Designing a minibinder against a metal-sulfur cluster biosynthetic enzyme

This site on a metal-sulfur cluster biosynthetic enzyme poses a mixed chemical problem. Its loops present prolines, aromatic rings and exposed backbone beside a helix bearing charged side chains, so a binder has to cover nonpolar surface without leaving buried polar groups unpaired.

The target sequence is: MITKEDVLKAIEDVKHPAIDLSLVELGIVKTVEVENNKVKIIFAFPFPNIPIADMLINSIKQPIIGLGAEYEDSIVMMTEEEKQRFLMLEQSAWKGM

The starting minibinder, 77 residues long, is: SRVVRALMALLRELIRQIRQTPAGRRDKLDELFYNGGIYAFALKEALRTGLAPEEEVREVEEVLREFKRVWERIRNQ

Predicted starting complex, target first:
Amino acid sequence: MITKEDVLKAIEDVKHPAIDLSLVELGIVKTVEVENNKVKIIFAFPFPNIPIADMLINSIKQPIIGLGAEYEDSIVMMTEEEKQRFLMLEQSAWKGM
Amino acid sequence: SRVVRALMALLRELIRQIRQTPAGRRDKLDELFYNGGIYAFALKEALRTGLAPEEEVREVEEVLREFKRVWERIRNQ
């Protein structure tokens, strides 16, 4: 009964802690797949050693589990095009400094 | 506090690495500035919310200024 639209609405406003944009807008949430009550998230990161990766993942995971979904994720690296877009967004929306 | 001091140590280490990284290593510099920016943001939040003890405030501000200086220097290249 859980739809992809239900999942997207649960996570679309989850923001990065240091960038004033959502994890979806940043491309950190790359793919949302929903089949039956199972939700699979593919995360994409711009760099291999992100100090807050677990916190970012949990900020997406918790709302999805709150829908009653079975949850699964995996991590990939952003493509070069995705990384360049991420860097442009970071520069424009950086909260700190 | 233990958390604030750890964040300062992490940011100081990233500042050191930024200074030692050649300007042509853009991929490495982008990573260091992203990671450093996270630690810098956490320190600014500690100042804003009063979680940084008074004896650490000046030290935190100093590390943040140093990070801003290396950021501005690399941005001008």

The binder meets the target through its second and third helices. Every replacement is made in the binder, and each round builds on and is compared with the best design so far. All structures and binding effects here come from computation, not experiment.

The first round makes N35L in helix 2 and R75W in helix 3. N35 hydrogen-bonds to the backbone of target N49 and rests against P51, while R75 hydrogen-bonds to target Q91. The pair is predicted to be severely damaging, and no reliable complex is modelled. Lost polar bonds may contribute, but neither replacement is isolated.

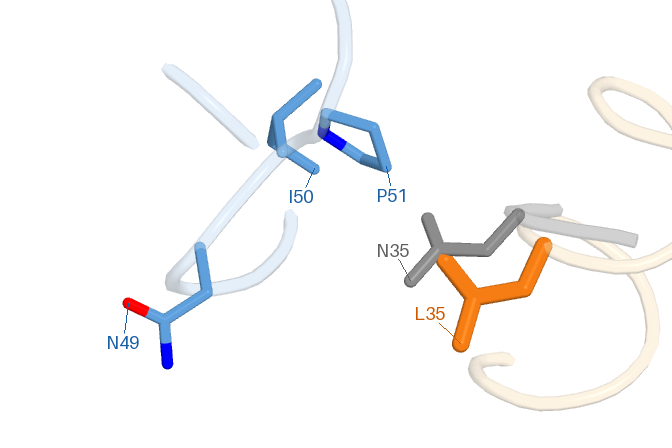
N35L is shown beside target N49, I50 and P51, with the old side chain gray, the new one orange and target residues blue. Dashes in these pictures mark polar contacts in a single prediction; the discussion ignores those that don't recur across predictions.

Next comes R69A, at a helix 3 arginine with no persistent target contact. Computed binding goes up, and R69A is carried forward. The alanine also stays clear of the target, but binder R75 gains a salt bridge with target E90, so the benefit is probably indirect.

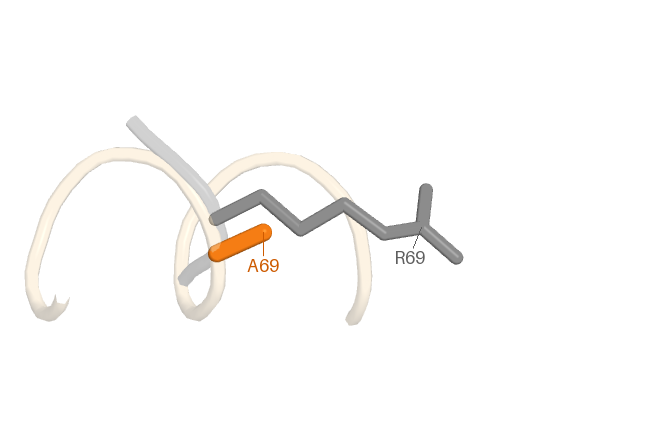
R69A is shown with no target residue close enough to draw.

Round three, R75Y, replaces the arginine that now pairs with target E90 and lies against Q91. The predicted effect is negative. Tyrosine only grazes Q91, and binder W71 loses contact with target W94. In this setting, the ring apparently offers too little packing to make up for the salt bridge.

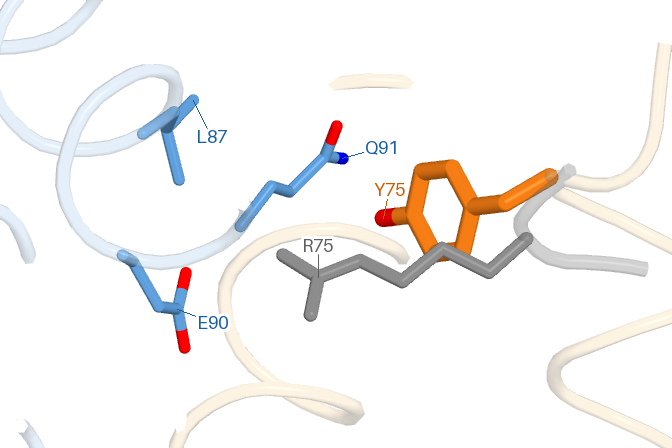
R75Y is shown with target L87, E90 and Q91.

Round four combines D30L and Y34I in helix 2. D30 touches target F47 and L87, while Y34 hydrogen-bonds to target H16 and nestles among H16, F47, I50 and F86. Computed binding goes down sharply, leaving no dependable bound arrangement. Isoleucine lacks tyrosine's ring and hydroxyl, a plausible cause, though D30L may contribute.

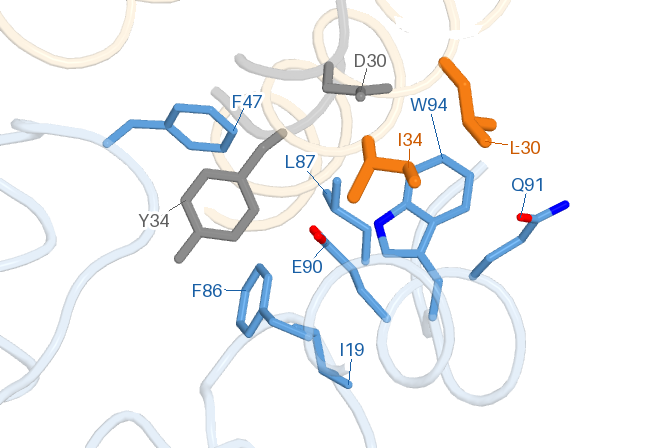
Y34I and D30L are shown near target F47, F86 and L87.

Round five pairs Y39W, at a helix 2 tyrosine lying on target P51, with R75F, at the arginine contacting target E90 and Q91. The combination is computed to be strongly unfavorable. W39 still meets P51, but F75 finds no lasting partner, and binder W71 again leaves target W94. The losses resemble round three, although the bulkier W39 may add a cost.

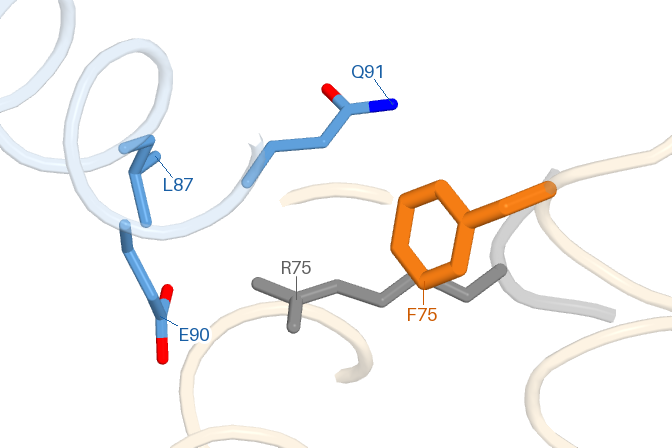
R75F is shown with target L87, E90 and Q91.

Round six tries F41Y and F67H. F41, in helix 2, touches target P17, A18 and K95, and F67, in helix 3, touches target M97. The pair is predicted to destabilize the complex. Y41 contacts target K95 and G96, while H67 holds no steady contact. Binder F33 gains target E90 and W94, but binder I38, W71 and R75 lose their respective links to P51, W94 and E90. The added polarity may be shifting the whole interface.

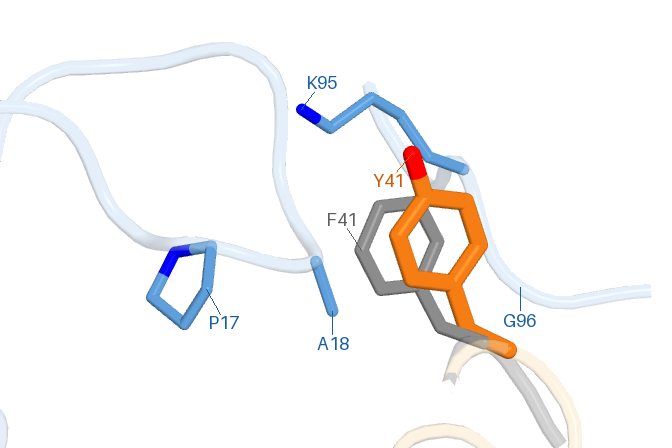
F41Y is shown with target P17, A18, K95 and G96.

Round seven makes Y39H alone, changing the ring that rests on target P51. Computed binding goes down. Histidine still touches the proline, but neighboring binder I38 no longer does. Aromatic faces pair well with proline rings, and the smaller, more polar histidine may support this patch less well.

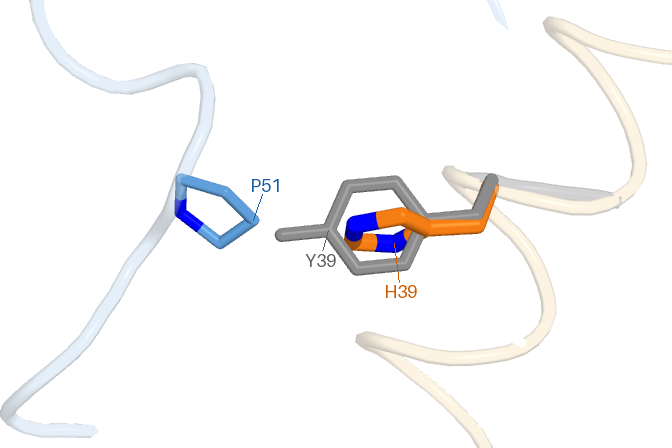
Y39H is shown beside target P51.

Round eight is Y34E, at the tyrosine bonded to target H16 and surrounded by F47, I50 and F86. The predicted effect is strongly negative, and the binder can no longer be placed with confidence. This single replacement isolates the importance of Y34. A carboxylate is probably costly to bury here, and it cannot reproduce the ring's packing.

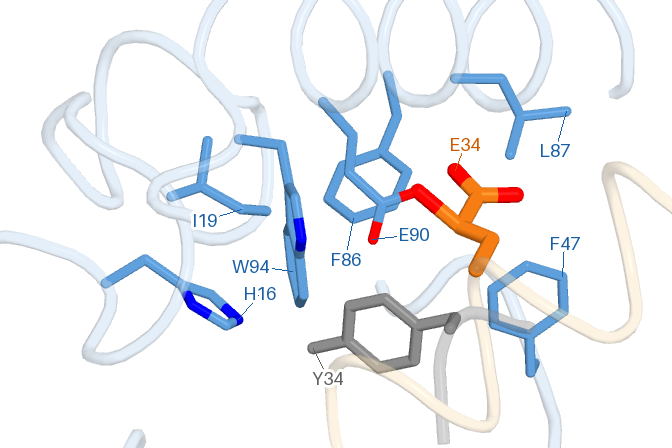
Y34E is shown near target H16, F47 and F86.

Round nine joins D30E, at the aspartate against target F47 and L87, with F67L, at the ring against target M97. Together they are predicted to be highly damaging. No trustworthy complex emerges, so contacts cannot explain why such conservative replacements cost so much.

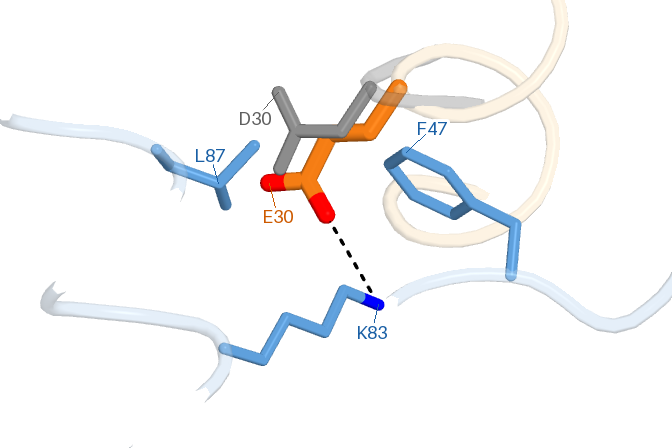
D30E is shown with target F47, K83 and L87.

Round ten makes Y34A and K68Y. Y34 sits among target H16, F47, I50 and F86, and K68, in helix 3, touches target M97. Computed binding falls steeply, and the binding geometry becomes uncertain. Alanine would leave the tyrosine's space largely empty, though K68Y could share the blame.

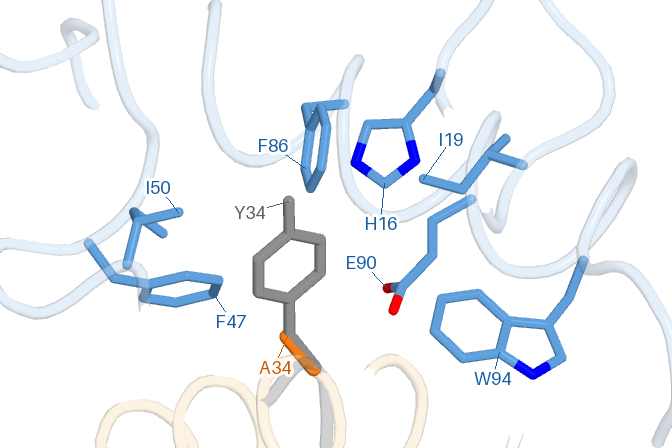
Y34A is laid onto the earlier design's pose near target H16, F47, I50 and F86.

Round eleven combines N35A and F41W. N35 bonds to the target N49 backbone and touches P51, while F41 meets target P17, A18 and K95. The result is computed to be unfavorable. W41 keeps P17 and A18 and hydrogen-bonds to the P17 backbone, but loses K95, and A35 scarcely reaches P51. The new bond apparently does not repay the losses.

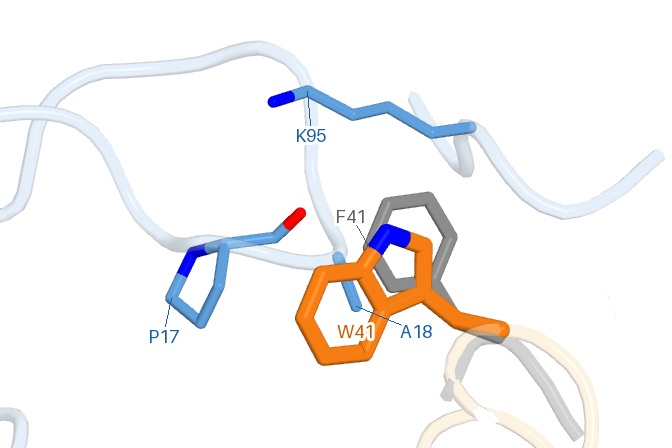
F41W is shown with target P17, A18 and K95.

Round twelve tries E31D, at a helix 2 glutamate lying against target F47, with Y34H, at the tyrosine bonded to target H16. The pair is predicted to destabilize the complex greatly, and no reliable placement is found. Histidine may be too small and polar to stand in for tyrosine, but shortening E31 could also matter.

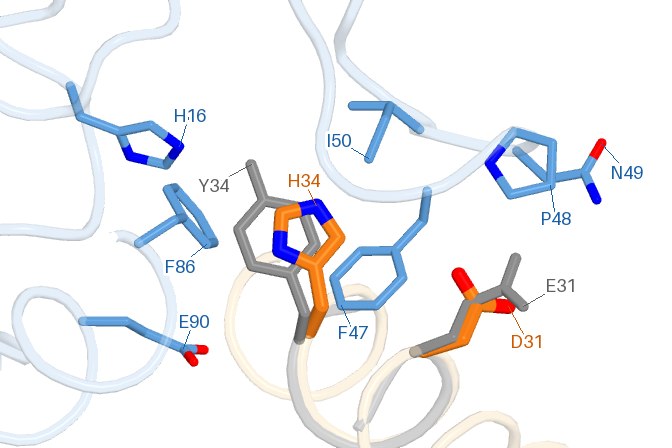
Y34H and E31D are laid onto the earlier design's pose near target H16, F47, I50 and F86.

Round thirteen makes E31L alone, at the same glutamate beside target F47. It is predicted to be very damaging, with no convincing bound structure to explain why. Although leucine looks suited to an aromatic neighbor, the position may need glutamate's reach or polarity.

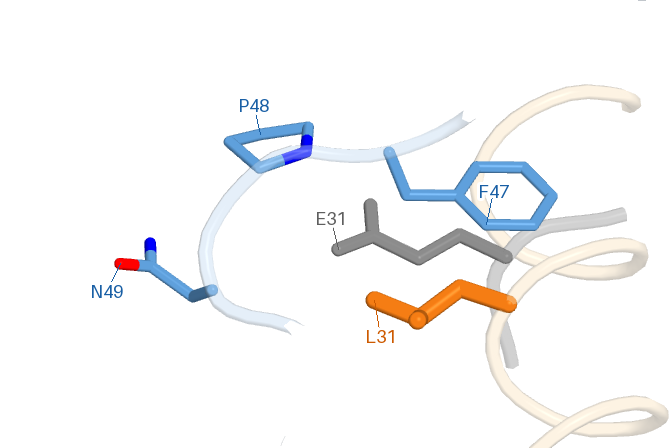
E31L is shown with target F47, P48 and N49.

Round fourteen pairs F41V, at the ring on target P17, A18 and K95, with L64R, at a helix 3 leucine without steady target contact. Computed binding goes up markedly, and both are carried forward. V41 touches target A18, W94 and K95, and R64 hydrogen-bonds to the target G96 backbone. Target W94 also gains a hydrogen bond from the backbone of binder G37 and contact with binder A40. Binder K44 moves its backbone bond from G96 to K95, while binder I38 and F67 release target P51 and M97, respectively. The smaller valine may let W94 settle against helix 2 while arginine secures the loop, but their contributions cannot be separated.

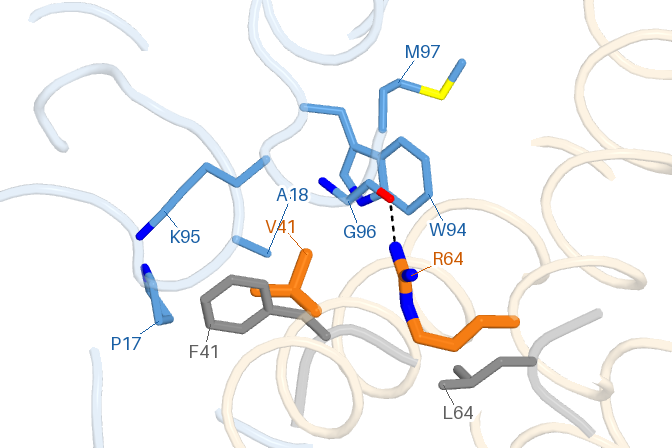
F41V and L64R are shown near target A18, W94, K95 and G96.

Round fifteen is W71Y, at a helix 3 tryptophan against target Q91 and W94. The predicted effect is negative. Y71 hydrogen-bonds to W94 and touches target M97, and binder I38 and F67 gain contacts, but W94 loses binder G37, A40 and V41. Tyrosine seems to draw W94 out of its seat on helix 2.

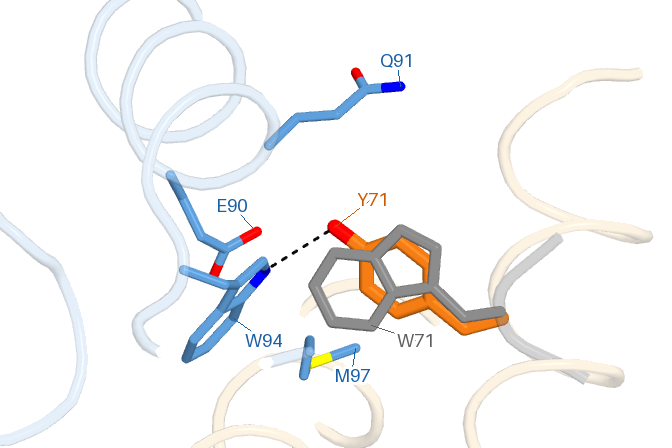
W71Y is shown with target E90, Q91, W94 and M97.

Round sixteen combines F33L, at a helix 2 ring that only brushes target E90, with R75Y, at the arginine paired with E90 and touching target Q91. The pair is predicted to be advantageous and is kept. L33 still only brushes E90, Y75 rests on Q91, binder W71 gains E90, and binder I38 regains target P51. Better packing may now offset the lost salt bridge. The contrast with round three could reflect F33L or the replacements at 41 and 64.

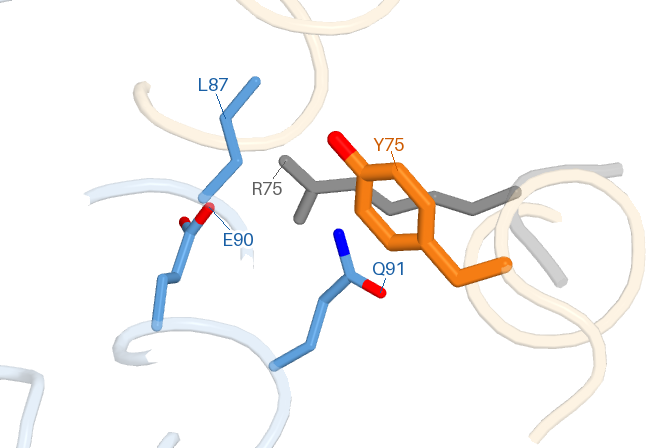
R75Y is shown beside target L87, E90 and Q91.

Round seventeen tries D30Q and V41L. D30 touches target F47 and L87, and V41 touches target A18, W94 and K95. Computed binding drops substantially. Q30 keeps the same neighbors, but L41 trades W94 for target G96, binder K68 also loses W94, and binder W71 gains target M97. Leucine may crowd W94, though removing the charge at 30 could also hurt.

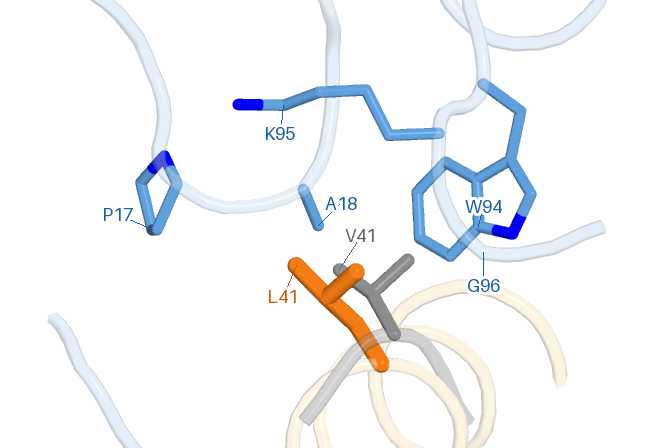
V41L is shown near target A18, W94, K95 and G96.

Round eighteen makes D30E, beside target F47 and L87, and N35G, at the asparagine contacting target N49 and P51. The pair is predicted to be tolerated, with essentially no change, and is not kept. E30 retains its neighbors and adds a salt bridge with target K83. G35 loses the N49 bond and hardly meets P51, binder I38 and Y39 leave P51, and I38 gains target H16. Gains and losses may cancel.

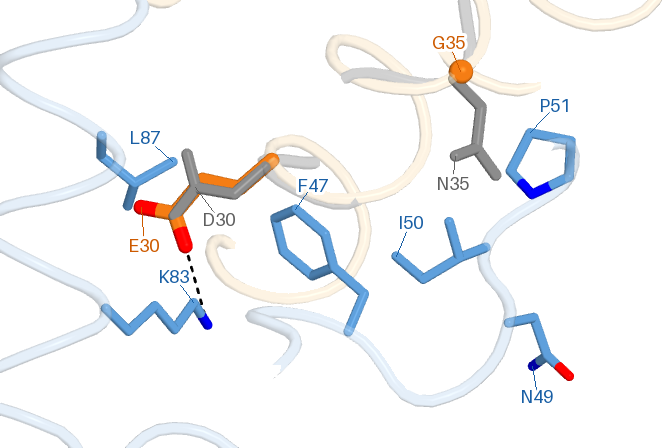
D30E and N35G are shown near target F47, N49, P51, K83 and L87.

The best design overall comes from round sixteen and carries F33L, F41V, L64R, R69A and R75Y. Its interface is modelled with confidence, and its computed binding is far better than that of the starting design.

Its sequence is: SRVVRALMALLRELIRQIRQTPAGRRDKLDELLYNGGIYAVALKEALRTGLAPEEEVREVEEVRREFKAVWERIYNQ

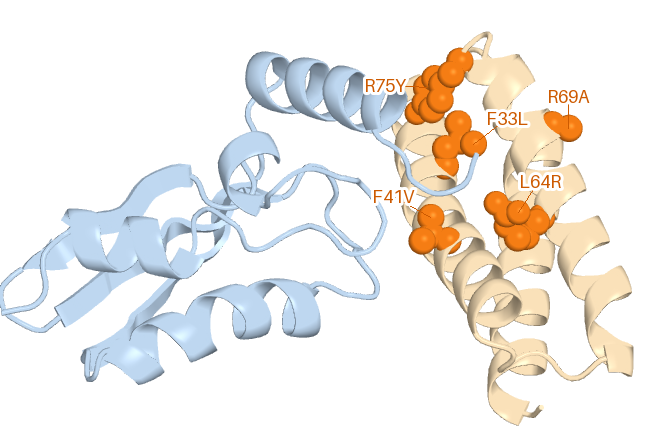
The whole final complex is shown with the target pale blue, the binder pale orange and side chains that differ from the start as orange spheres.

The predictions favor a binder with tyrosine at 34, bonded to target H16 and enclosed by F47, I50 and F86. Around it, they favor acidic residues at binder 30 and 31 against target F47, with binder I38 and Y39 covering target P51. Binder N35 bonds to the target N49 backbone, though its loss is tolerated alongside D30E. Target W94 appears best seated on small binder residues, G37, A40 and V41, with W71 alongside and the long, basic K44 and R64 bonding to the target backbone from K95 to M97. Binder 75 depends on context, with arginine pairing with target E90 or tyrosine resting on Q91. The predictions argue against replacing Y34, and against leucine at 31, histidine at 39 or tyrosine at 71. They also disfavor side chains larger than valine at 41, although that evidence comes entirely from paired replacements.